# Designing a minibinder against MmeI

The target is MmeI, a type IIL restriction-modification enzyme from Corynebacterium; the sequence used may be just one domain. The site combines a helical face, running from about D99 to L110, with neighboring strands and loops that include M119, L136 and D148.

Target sequence: MAPTTVFDRATIRHNLTEFKLRWLDRIKQWEAENRPATESSHDQQFWGDLLDCFGVNARDLYLYQRSAKRASTGRTGKIDMFMPGKVIGEAKSLGVPLDDAYAQALDYLLGGTIANSHMPAYVVCSNFETLRVTRLNRTYVGDSADWDITFPLAEIDEHIEQLAFLADYETSAYREEEKASPGSLSG

Starting binder, 69 residues: MKRKKYNFKDFFRNFLKYLQKFVSGDSPEIYAFYLGIAKNFYRTFKHKMDPKQKRQIRRLIDYLKRLLK

Predicted starting complex, target first:
């Protein structure tokens, strides 16, 4: 059984402050050099850095290795960040609307290769400068979309509560954020 | 070889097609999950939808709500 590592709120806030300063500086450099942002060269580092803020080692969870078919094309792609039963994350290049990242996440989830028991409770979308966190209602009572929040990267340290589900990396549970696991224990 | 560009009309059509397929073939225990996805899709993409598309997704949401009663 893996040991439980719990960062307190102050530690997470400190880590998020360092994270935002690092990535804001990278965005500033990209803009000063007048280069288009490239999601494929930075998206894995972005997600890994974010998860590190919450004490989650993404490499030990093999999150970036998940392949899935896209519903729109039937072709296989790679999900940026996926924790079965918990979260799907998709990043797009700087300046791309977050709706496109959300659409791509749904494209993977509905493509037929993600088991119902692995369907996530959360969707996290980013284009580096802005994040959107969506909690999908996994229970019968229909409050499913009541907290869907969008905020700039500069404010990420103000949204610990909306991202706190990342801190629960005990794989046996998916428990503290949801009482039922996706697709297999609902209802 | 030229890849098909993303456009919302094609994405919306495919979303409805696959979501309706999953609903018709799955157990009631996951209808709440699909309802959540449909409601979030509507809220997220409502500003890109024409009136026909809004009616289609609202009918699906209403149908899923009926299945959960």

All structures and outcomes here come from computation, and none from experiment. Each candidate edits the running best, initially the starting binder, and is compared with it.

## 1. F11W/I30Q/L68Q

Binder F11 rests on target A103, I30 lies against target N116, and L68 grazes target Y140. Should F11W/I30Q/L68Q be avoided?

Prediction: Yes, modelled binding drops, and the edits are discarded. No reliable pose emerges. Tryptophan may be too bulky beside target A103, but either glutamine could also be responsible.

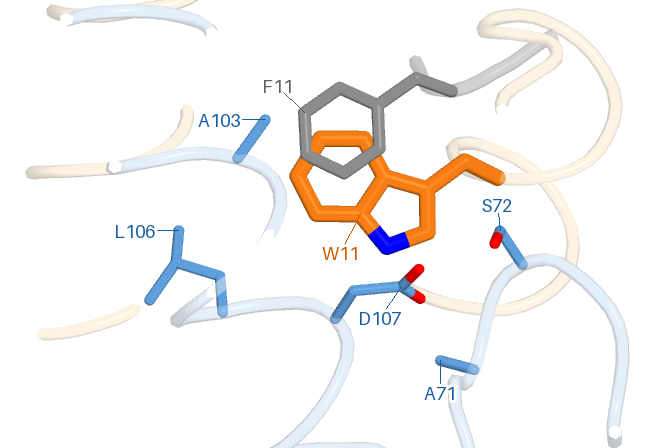
F11W near target A103 and L106, with the old side chain gray, the new one orange and target residues blue. Dashes in these pictures mark polar contacts in a single prediction; only those that persist from model to model count as bonds in the text.

## 2. F45V/K69W

Binder F45 sits against target D99, Y102 and A103, while K69 has no lasting contact. If F45V/K69W were made, would you call the result a stronger or weaker binder?

Prediction: Weaker, so neither edit stays. The binder's placement becomes uncertain. Valine probably cannot cover the surface that the ring does, though K69W may contribute.

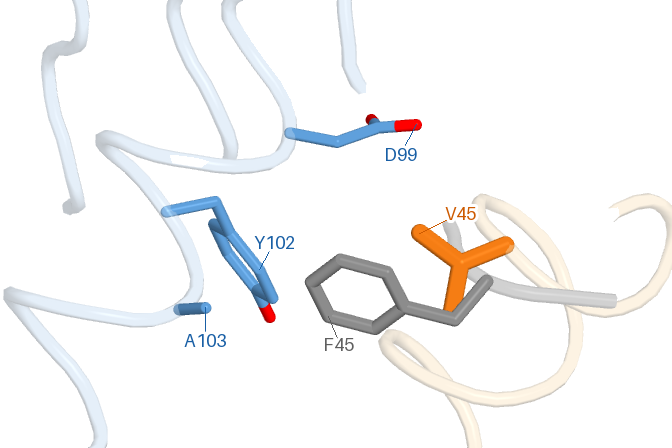
F45V with target D99, Y102 and A103.

## 3. F11N/I37P/R43Y

Binder F11 touches target A103, I37 touches target L136, and R43 forms a salt bridge with target D148. Would F11N/I37P/R43Y bind weaker than the running best, or stronger?

Prediction: Weaker, most likely, and it is set aside without a dependable pose. Each edit is suspect: asparagine removes a nonpolar ring, proline disrupts helices, and tyrosine gives up a charge pair.

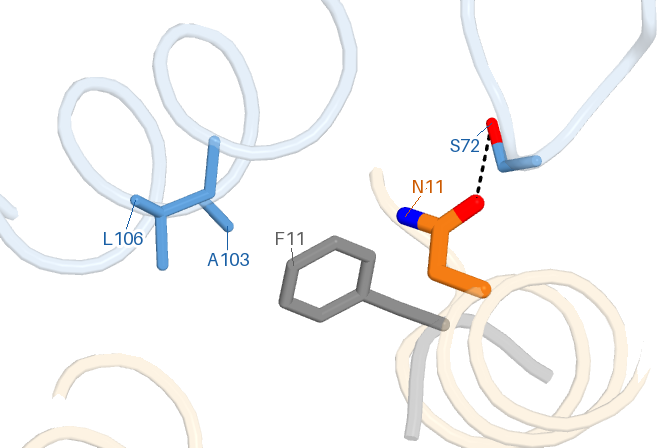
F11N with target S72, A103 and L106.

## 4. F33Y/N40S

Binder F33 lies against target M119, L136 and R138, and N40 also meets L136. What's F33Y/N40S likely to do to binding?

Prediction: Likely enhance it greatly, making this the running best. Y33 packs against target M119, P120 and L136 and hydrogen-bonds to the P120 backbone, while S40 hydrogen-bonds to target Y102. Binder K39 gains a salt bridge to target D146, and T44 a hydrogen bond to target R132. The new hydroxyls plausibly anchor the binder's second helix, though their separate shares are unknown.

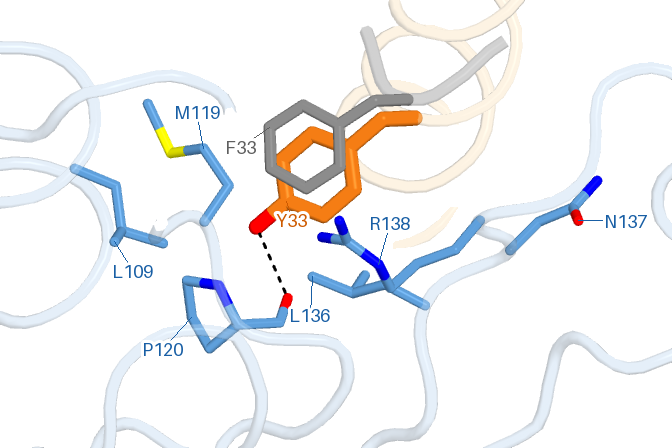
F33Y with target M119, P120, L136 and R138.

## 5. G36S

Binder G36 only brushes target L136, N137 and D146. Should G36S be avoided?

Prediction: No, it boosts computed binding and joins the running best. S36 nestles against target L136 and N137, hydrogen-bonding to the N137 backbone and to D146. Binder Y6 also picks up contact with target A103. Serine seems small enough to fill the gap, with a hydroxyl suited to its polar rim.

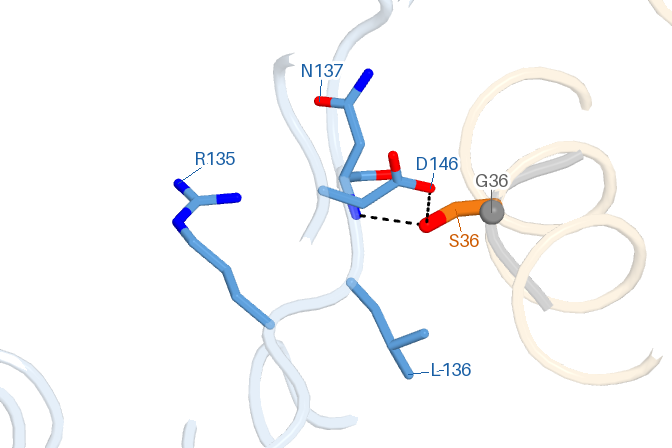
G36S with target L136, N137 and D146.

## 6. M1L

Binder M1 makes no consistent target contact. If M1L were made, would you expect a stronger or weaker binder?

Prediction: Neither; it is comparable to before, so methionine stays. Leucine finds no steady partner either, which probably explains the indifference.

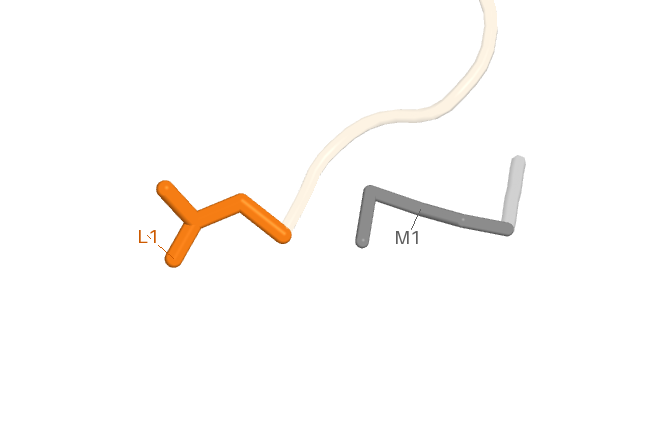
M1L, with the old binder laid onto the new pose and no target residue close enough to draw.

## 7. R3L/I37W/L68F

Binder R3 has no stable contact, I37 leans on target L136, and L68 now rests on target Y140. Would R3L/I37W/L68F bind weaker than the running best, or stronger?

Prediction: Stronger, most likely, and all three edits carry forward. W37 reaches target Y102, L106, L109, V123 and L136. L3 meets target A103, while F68 skims target G142 and D143. The pose shifts: binder F11 gains target L106, while Y6, Y18 and F22 lose their earlier packing partners. Tryptophan filling a hydrophobic hollow is an appealing explanation, but no candidate isolates it.

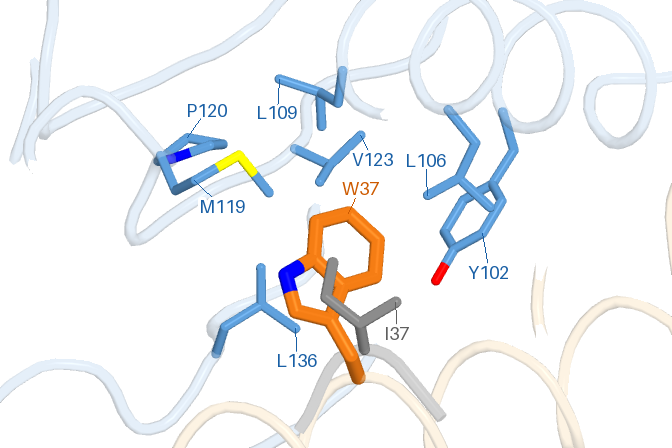
I37W with target Y102, L106, L109, V123 and L136.

## 8. K2R/S40N/F68Q

Binder K2 grazes target D100, S40 hydrogen-bonds to target Y102 and D148, and F68 skims target G142 and D143. What's K2R/S40N/F68Q likely to do to binding?

Prediction: Likely nothing, so the running best stands. R2 meets target V96, and Q68 brushes target Y140 and V141. N40 packs against target L136 and hydrogen-bonds to target R132, while binder S36 regains its bond to target D146. The new polar contacts may offset those lost, suggesting that serine is not essential at 40.

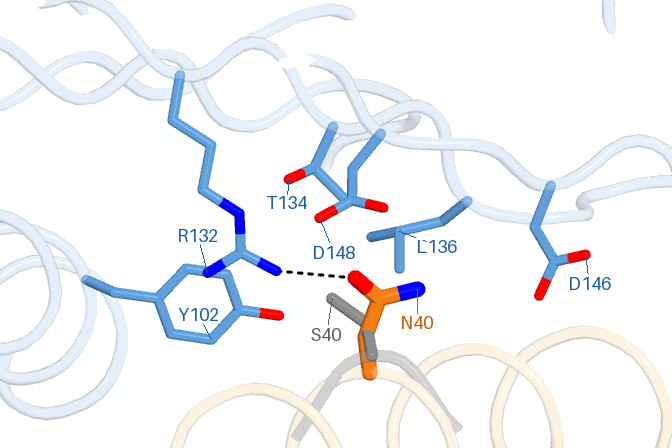
S40N with target Y102, R132, L136 and D148.

## 9. F15K/K39E/F45M

Binder F15 covers target L106 and L110, K39 pairs with target D146, and F45 lies against target D99, Y102 and A103. Should F15K/K39E/F45M be avoided?

Prediction: Yes, expected binding drops sharply, and the edits are rejected. No trustworthy pose remains. In the earlier arrangement, lysine would face leucines, glutamate would face a like charge, and methionine would replace a flat ring. Any of these could hurt.

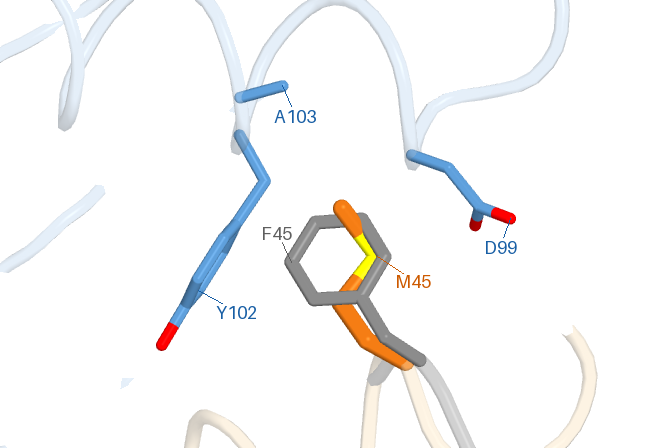
F45M with target D99, Y102 and A103, the variant laid onto the earlier design's pose.

## 10. F15L/E29I

Binder F15 covers target L106 and L110, whereas E29 has no regular partner. If F15L/E29I were made, would you call the result a stronger or weaker binder?

Prediction: Much weaker, so neither edit is kept. L15 loses steady contact, and I29 only grazes target R138 and T139. Binder K48 gains a salt bridge to target D100, but Y33 loses its packing with target N137 and S40 its bond to target D148. Leucine may be too short to replace the ring, though E29I could share the blame.

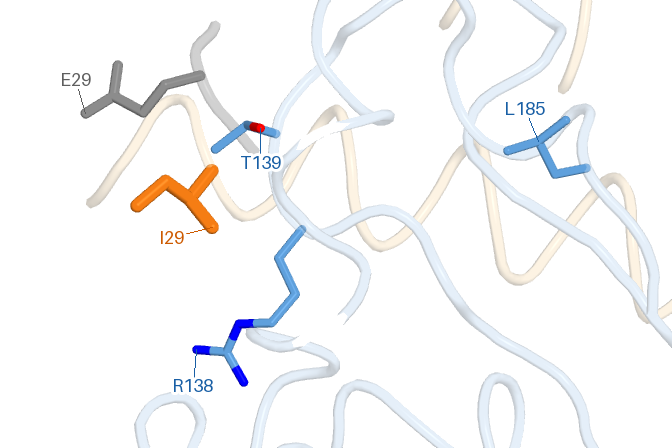
E29I with target R138 and T139.

## 11. A32N

Binder A32 lightly touches target N137 and Y140. Would A32N bind weaker than the running best, or stronger?

Prediction: Probably neither; the two are roughly equal, and alanine stays. N32 packs against target N137 and hydrogen-bonds to it and to the T139 backbone. Binder Y6 gains target S72. The added bonds may merely replace bonds to water.

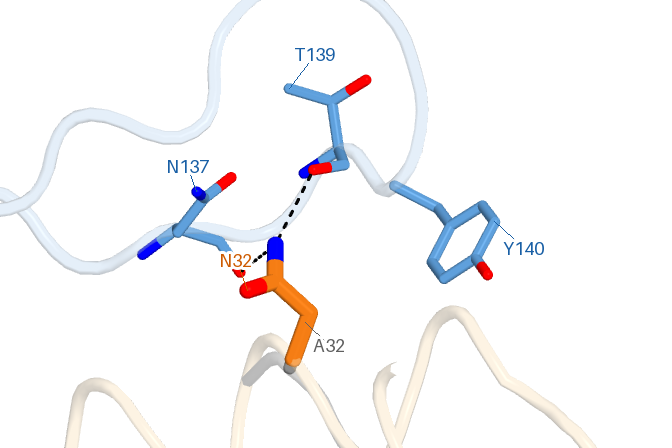
A32N with target N137, T139 and Y140.

## 12. M1L

In the current pose, binder M1 lies against target A103, Q104 and D107, its backbone hydrogen-bonding to Q104. What's M1L likely to do to binding here?

Prediction: Likely nothing, and methionine is retained. L1 keeps all these contacts, presumably because it is similarly nonpolar and the hydrogen bond needs only the backbone.

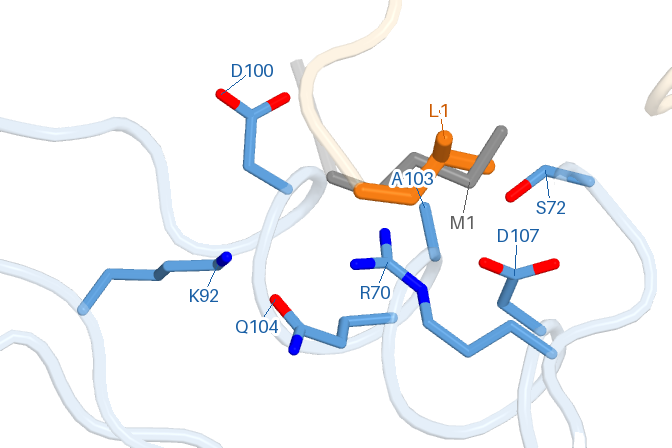
M1L with target A103, Q104 and D107.

## 13. M1Q/F22L/F45R

Binder M1 meets target A103, Q104 and D107; F22 now touches target N116; and F45 covers target D99, Y102 and A103. Should M1Q/F22L/F45R be avoided?

Prediction: Yes, modelled binding falls steeply, and the running best is unchanged. The pose becomes unreliable. Arginine might pair with target D99, yet it probably substitutes poorly for the ring's packing. The other edits may also matter.

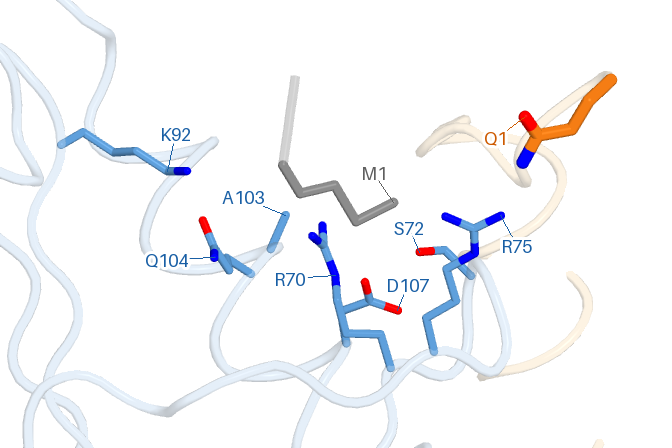
M1Q with target A103, Q104 and D107, the variant laid onto the earlier design's pose.

## 14. M1Q/F11A/F45M

Binder M1, F11 and F45 all touch target A103, with F11 also reaching target L106 and F45 target D99 and Y102. If M1Q/F11A/F45M were made, would you expect a stronger or weaker binder?

Prediction: Far weaker, and the edits are dropped. No convincing placement is found. Removing two rings and adding a polar side chain plausibly strips the nonpolar cover from this target helix.

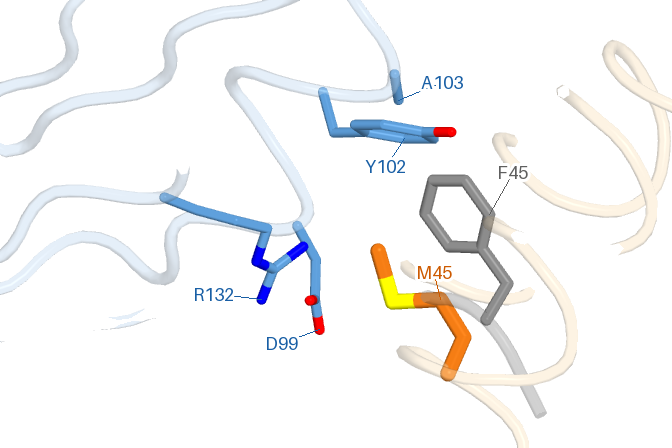
F45M with target D99, Y102, A103 and R132.

## 15. T44S

Binder T44 packs against target Y102 and R132 and hydrogen-bonds to R132. Would T44S bind weaker than the running best, or stronger?

Prediction: Weaker, most likely, so threonine stays. S44 only brushes target D99, Y102 and R132, and binder S40 loses its bond to target D148. Threonine's methyl probably supplies packing and holds the hydroxyl in position.

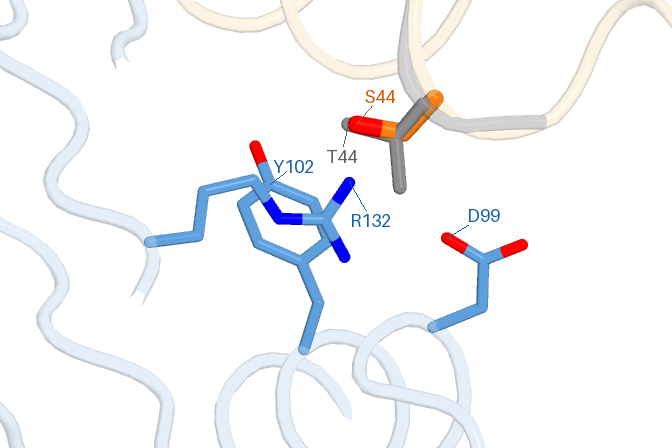
T44S with target D99, Y102 and R132.

## What this target favors

The overall best is candidate 7, carrying R3L/F33Y/G36S/I37W/N40S/L68F. It is predicted to bind far better than the starting binder, with a confidently modelled interface.

Final sequence: MKLKKYNFKDFFRNFLKYLQKFVSGDSPEIYAYYLSWAKSFYRTFKHKMDPKQKRQIRRLIDYLKRLFK

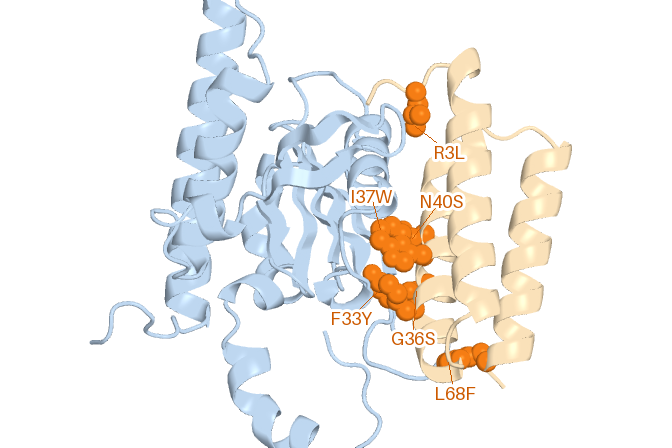
The final complex, with the target pale blue, the binder pale orange and side chains that differ from the start as orange spheres.

The predictions favor an aromatic core. Binder F11, F15, F41 and F45 cover the target's helical face from Y102 to L110, and W37 reaches between that helix and target V123 and L136. Binder Y33 combines ring packing with a hydrogen bond to the target P120 backbone.

Beside this core, they favor compact polar side chains: serine at binder 36 for target N137, and threonine at 44 for target Y102 and R132, each supported by a single edit. Position 40 appears to accept serine or asparagine. Positively charged binder K39 and R43 complement target D146 and D148. Positions 1 and 32 tolerate leucine and asparagine, respectively, without predicted gain.

The predictions argue against trimming T44 to serine or replacing F11, F15 or F45, although those rings are only ever changed alongside other edits. The same caveat applies to proline within the second helix and to removing the positive charges at 39 and 43.